# Designing a minibinder for a TNase-like protein

The target is a TNase-like domain-containing protein from Alphaproteobacteria.

Target sequence: MQSRIEPTNKRNFFQKFLILLYFGFISINCVRANPITLEGLASAIDGDTIIINNYKIRLNGVSAPELSEEGGNEAKQAMQKILENKTIKCSLSGRKSYERYIGVCWIGAIDVGALIIMQGFARDCFRYSGGRYRALEPGPARYLPLPRYCLARTRRTN

Starting binder: MELSDEERERLSELMLEVLAEAKRVAEKKGIDKVEKYNKIIEEIMSAFDNEESARERLAYLERLRQ

None of these binders has been made or tested, so every structure and binding effect is a prediction.

## Variant 1: L16H, L19R, M45F

Binder L16 rests on target R132 and Y133, binder L19 on target M118, and binder M45 on target I107, I110 and L115. With all three swapped, predicted affinity falls sharply, and the start remains the running best. No reliable pose emerges. Polar groups replacing two leucines may suit these nonpolar contacts poorly.

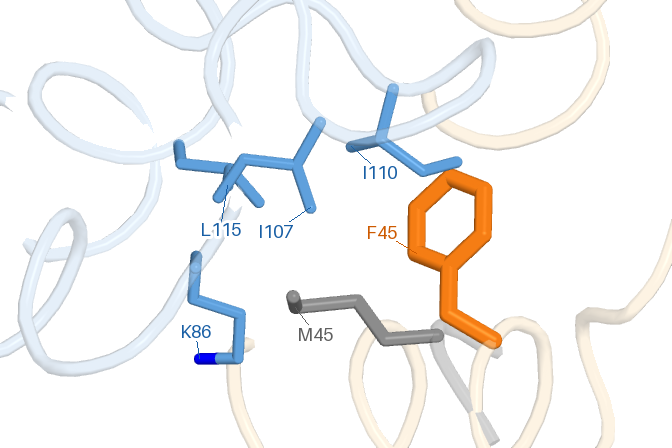
M45F on the earlier pose near target I107, I110 and L115, with the old side chain gray, the new one orange and target residues blue. Only one of the repeated predictions is pictured each time, with dashes for its possible hydrogen bonds; only those that persist from model to model count as bonds in the text.

## Variant 2: E27R, I41V

Binder E27 grazes target P138 and G139, while binder I41 lies against target L115 and M118. The variant scores below the running best and is dropped. Its pose is uncertain, so the charge reversal and the shorter side chain both remain suspects.

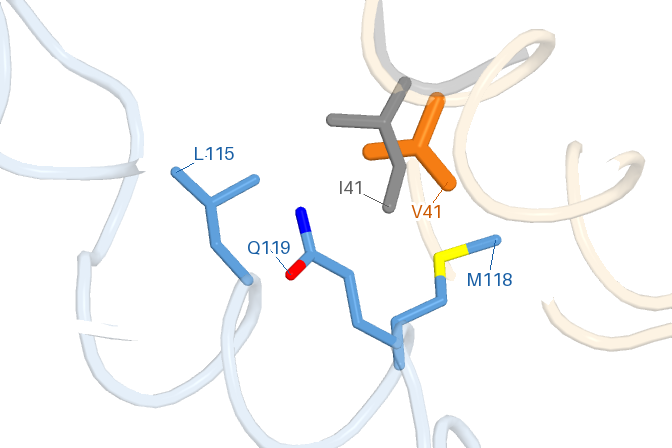
I41V on the earlier pose, near target L115, M118 and Q119.

## Variant 3: M15L, Y37W

Binder M15 contacts target I110, and binder Y37 contacts target P138. Predicted affinity hardly moves, and neither swap is kept. Binder L15 reaches target A109 as well as I110, and binder W37 meets target M118, but binder K23 loses a hydrogen bond to the target's A135 backbone. These changes may cancel.

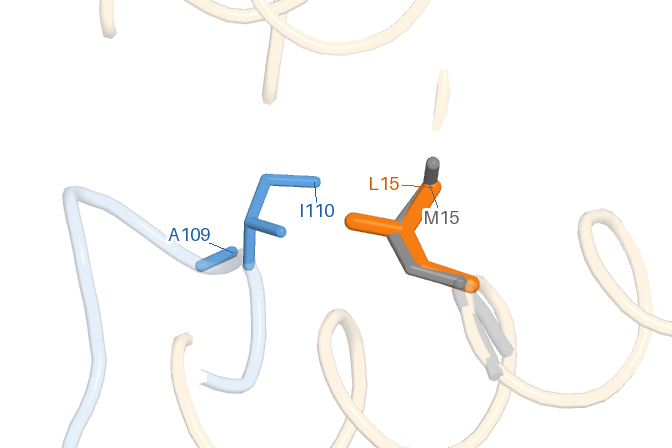
M15L beside target A109 and I110, with the old binder laid onto the new pose.

## Variant 4: L11I, L16E, L19I

These binder leucines touch target A109, R132 with Y133, and M118, respectively. The variant is predicted to bind much more weakly and is discarded, with no dependable pose. Glutamate could in principle pair with target R132, but it gives up nonpolar surface, and isoleucine favors a helix less than leucine does.

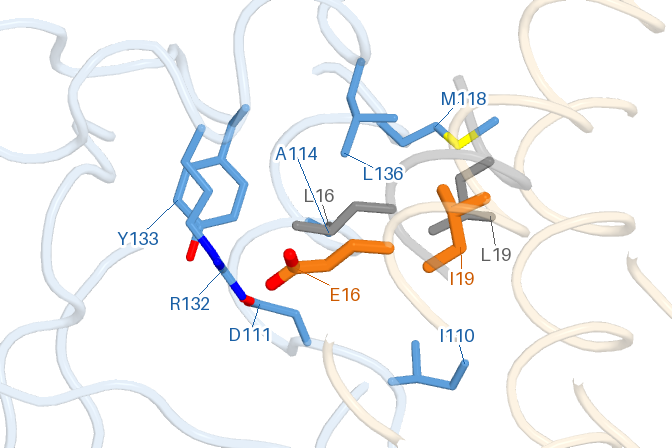
L16E and L19I on the earlier pose, near target M118, R132 and Y133.

## Variant 5: L16W, A20W

Binder L16 lies against target R132 and Y133, and binder A20 just reaches target A135 and L136. The predicted effect is strongly negative, so the start stands. The complex cannot be placed with confidence; two tryptophans one helical turn apart may be too bulky here.

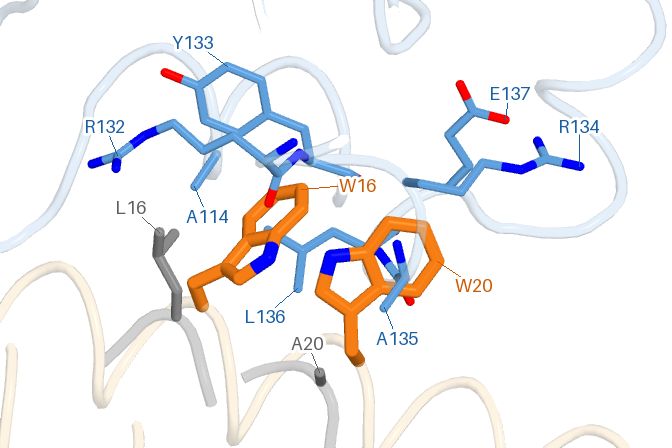
L16W and A20W on the earlier pose, near target R132, Y133, A135 and L136.

## Variant 6: M15N, K33I, Y37M

Binder M15 touches target I110, binder Y37 touches target P138, and binder K33 has no lasting partner. The variant is predicted to bind more tightly and becomes the running best, carrying all three swaps.

Binder N15 keeps the I110 contact and adds a hydrogen bond to the target's A109 backbone. Binder M37 settles on target M118, while binder I33 makes no steady contact. Binder R8 and I44 gain target A109 and I110, respectively, though binder M45 loses target L115. An amide satisfying a loop backbone and a flexible methionine on a nonpolar patch are both plausible contributors.

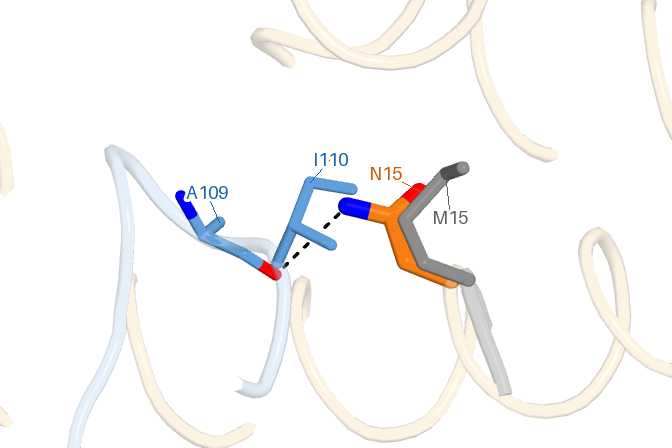
M15N beside target A109 and I110.

## Variant 7: E9Q, L11S, E13Y

Binder E9 leans on target W106, binder L11 on target A109, and binder E13 forms a salt bridge with target R132. This set is expected to hurt considerably and is rejected. No trustworthy pose results. Removing two acids near a basic residue, along with a nonpolar contact, may be too much at once.

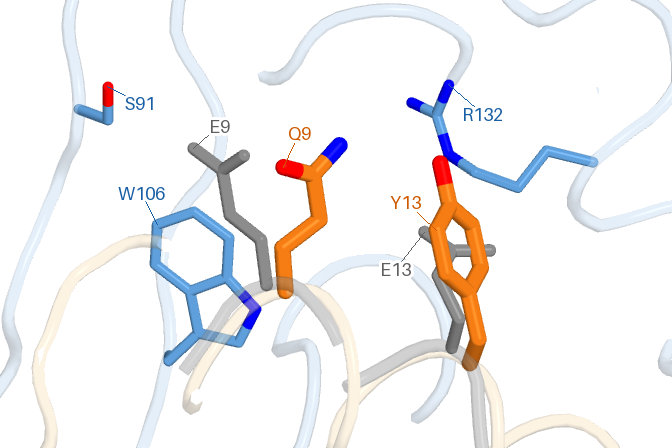
E13Y and E9Q with target S91, W106 and R132.

## Variant 8: A20F, I41R

Binder A20 skims target A135 and L136, and binder I41 rests on target L115. The variant scores far below the running best and is dropped without a reliable pose. As in variant 5, a ring at position 20 may crowd the target, though the long, charged arginine could also be responsible.

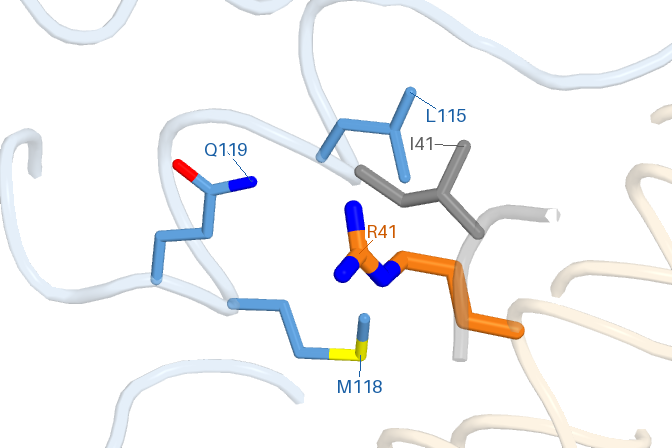
I41R with target L115, M118 and Q119.

## Variant 9: L11A, K23V, M45F

Binder L11 touches target A109, binder K23 target L136 and E137, and binder M45 target I107 and I110. The predicted effect is about neutral, so the running best stays.

Binder A11 only grazes A109, V23 retains only L136, and F45 keeps both isoleucines. New contacts, including a salt bridge from binder E27 to target R142, may offset the losses. Phenylalanine is tolerated here, which casts more suspicion on the leucine swaps of variant 1.

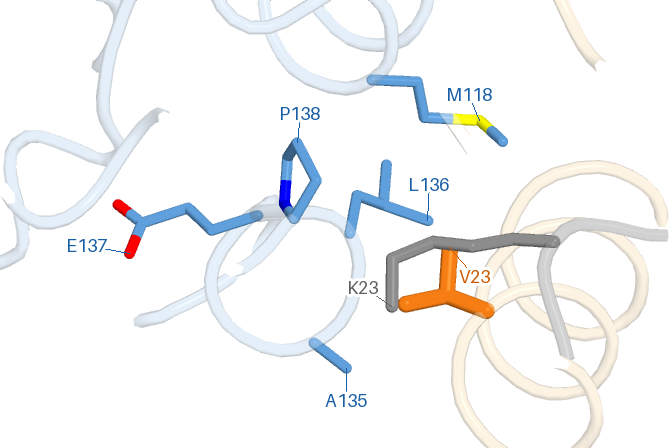
K23V near target A135, L136 and E137.

## Variant 10: L11M, E13Q, L19M

Binder L11 and L19 contact target A109 and M118, respectively, and binder E13 pairs with target R132. Predicted affinity falls, and the swaps are left behind. Both methionines keep their partners, but binder Q13 scarcely reaches R132, which now pairs with binder E9. That replacement bridge may be poorer, or the methionines may fit less snugly.

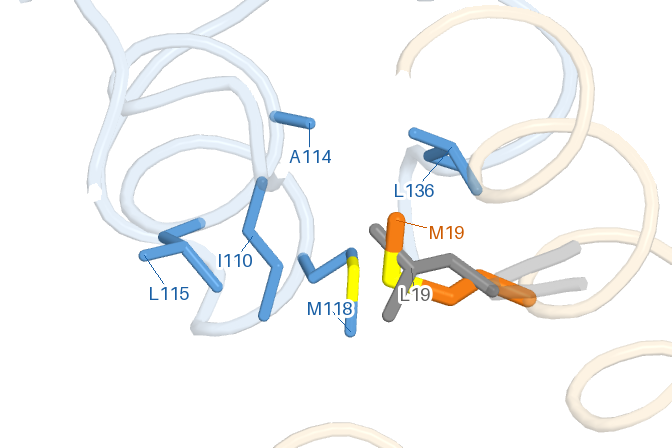
L19M near target L115, M118 and L136.

## Variant 11: E13Y, M45N

Binder E13 bridges to target R132, and binder M45 covers target I107 and I110. The variant is predicted to bind more weakly and is not kept.

Binder Y13 has no steady partner. Binder N45 trades its packing for a hydrogen bond to the target's A109 backbone, and the salt bridge from binder D5 to target K89 disappears. One hydrogen bond probably cannot repay uncovering two isoleucines.

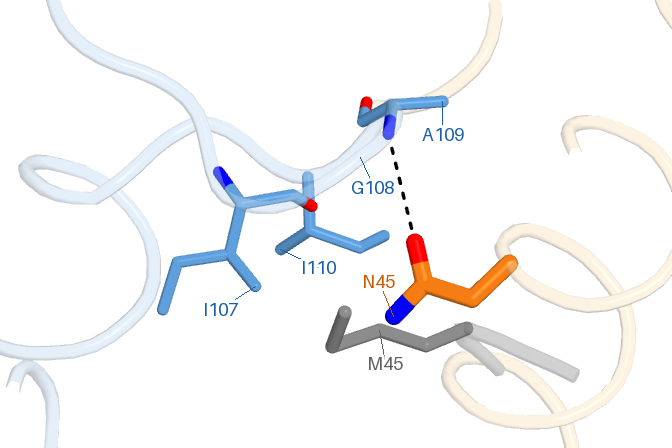
M45N near target I107, A109 and I110.

## Variant 12: S12R, R24K

Binder S12 hydrogen-bonds to target W106, while binder R24 brushes target A135. Predicted affinity drops steeply, leaving the running best unchanged. The pose is unresolved. Since R24K is conservative and peripheral, the likelier cause is a large cation replacing serine near target K89 and R132.

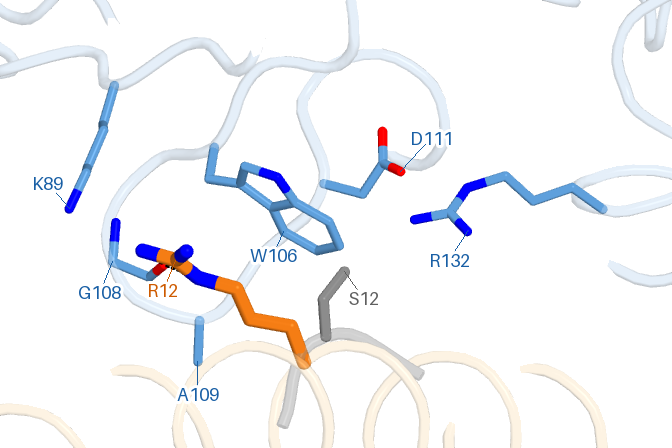
S12R with target K89, W106, D111 and R132.

## Variant 13: L3K, R24Q, I41E

Binder L3 and R24 lightly touch target A109 and A135, respectively, and binder I41 sits on target L115. The variant scores about level with the running best and is not adopted.

Binder K3 and Q24 lose contact, and E41 only grazes target I82 and L115. Binder F48 gains target I110, perhaps compensating. Position 41 evidently need not be nonpolar.

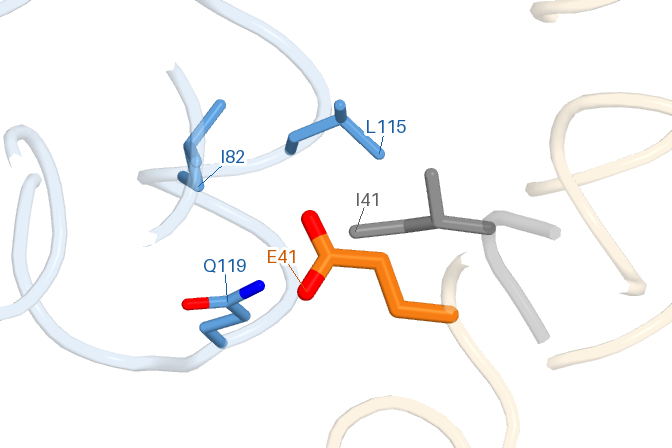
I41E near target I82, L115 and Q119.

## Variant 14: E13Y, I44F

Binder E13 pairs with target R132, and binder I44 touches target I110. Predicted affinity is essentially unchanged, and neither swap carries forward.

The pose shifts, and neither new ring holds a contact. Binder L16 picks up target Y133, and binder F48 target I110. The salt bridge thus seems dispensable when packing rearranges, which points toward M45N as the trouble in variant 11.

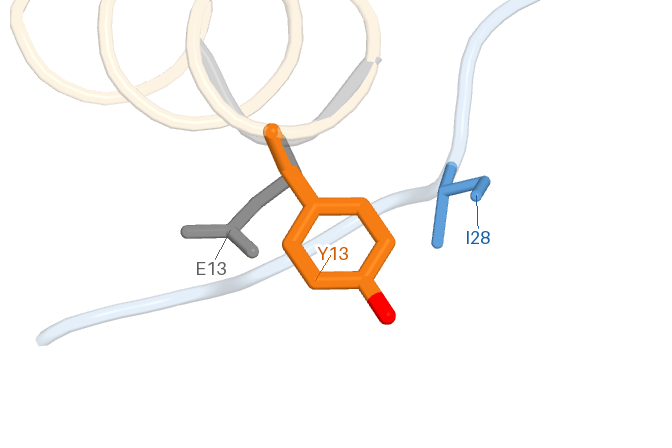
E13Y with target I28, the old binder laid onto the new pose.

## Variant 15: R8Q, S12R, L16E

Binder R8 lies against target K89, W106 and A109 and hydrogen-bonds to the target's G108 backbone. Binder S12 bonds to target W106, and binder L16 rests on target R132. The predicted effect is heavily negative, and the variant is discarded.

No credible pose is found. Any relief of the repulsion between binder R8 and target K89 is apparently outweighed; S12R and L16E each accompanied a large predicted loss before.

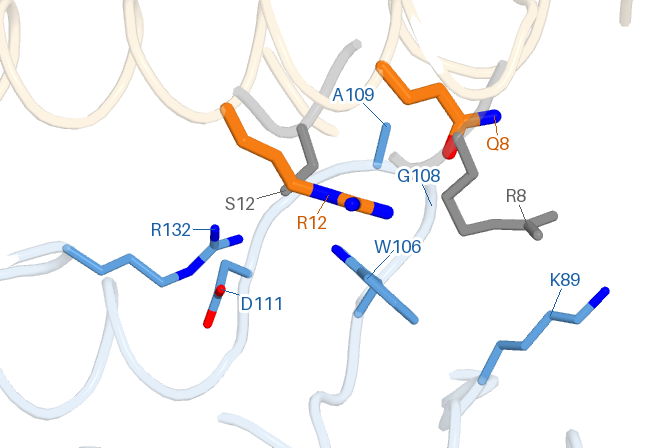
R8Q and S12R on the earlier pose, near target K89, W106 and R132.

## Variant 16: L3M, N50P

Binder L3 barely reaches target A109, and binder N50, in the third helix, has no steady target contact. The pair is expected to help, and both swaps enter the running best.

Binder M3 packs against A109, and binder I41 takes over target I110 from binder I44. Binder P50 stays off the target. Methionine's reach may improve the interface edge, or proline may stiffen the start of its helix.

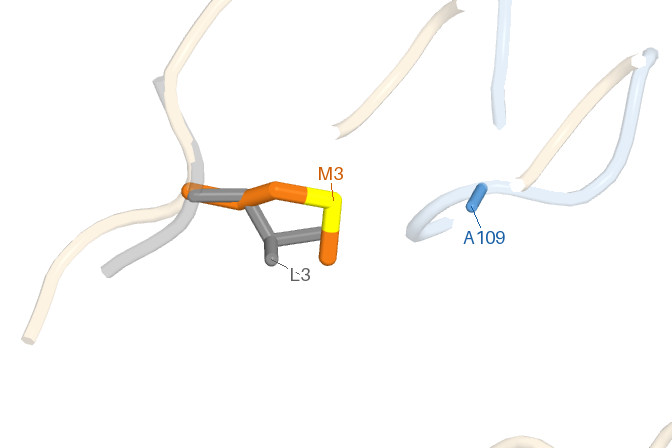
L3M beside target A109.

## Variant 17: K36I, I40V

Neither binder K36 nor I40, both in the second helix, holds a target contact. The variant is predicted to bind much more tightly and becomes the running best.

The new residues also stay off the target. However, binder I33 now meets target M118, and binder M37 extends to target L115 and Q119. The swaps may act indirectly, seating this helix more closely against the target's.

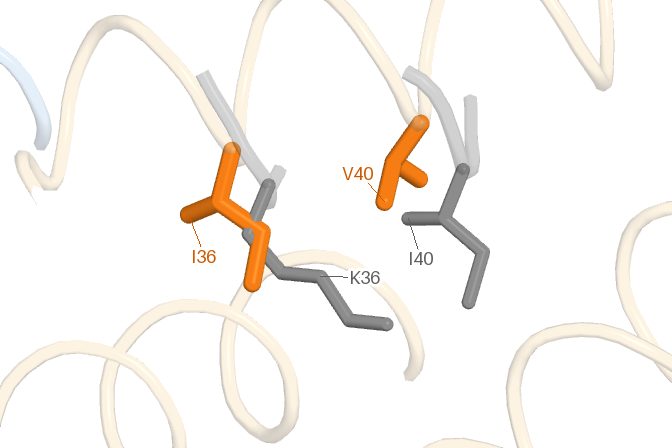
K36I and I40V, with no target residue close enough to draw.

## What the target wants from a binder

Variant 17 is the best design overall, with a confidently modelled interface and predicted binding far tighter than the start's. It carries L3M, M15N, K33I, K36I, Y37M, I40V and N50P.

Final binder: MEMSDEERERLSELNLEVLAEAKRVAEKKGIDIVEIMNKVIEEIMSAFDPEESARERLAYLERLRQ

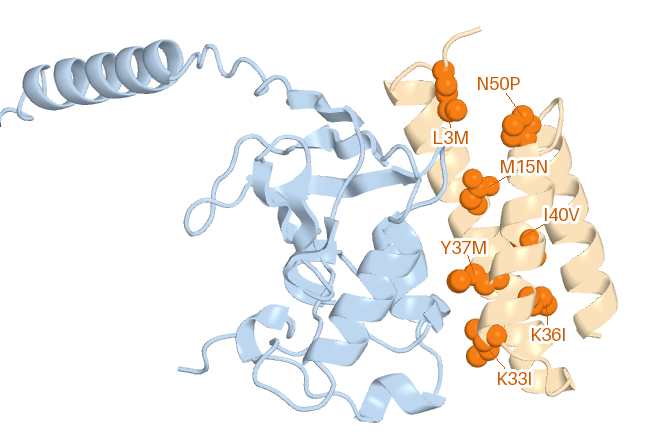
The final complex, with the target pale blue, the binder pale orange and changed side chains as orange spheres.

The predictions favor nonpolar cover for target I107, I110, L115 and M118, supplied by binder L19, I33, M37, I41 and M45. Position 45 accepts phenylalanine, and position 41 tolerates glutamate in one setting.

Along the binder's first helix, they favor leucine at 16 against target R132, a small hydrogen-bonding residue at 12 for target W106, and asparagine at 15 for the target's A109 backbone. Binder D5 and E13 pair with target K89 and R132, and binder K23 bonds to the target's A135 and E137 backbone, although E13 and K23 appear replaceable.

The predictions disfavor arginine at binder position 12, large rings at 20, asparagine at 45, and every tested replacement of L16 or L19. Because swaps always come in groups, these single-position preferences remain inferences. Positions just off the interface also deserve attention, since the largest predicted gain comes from two that hold no contact with the target.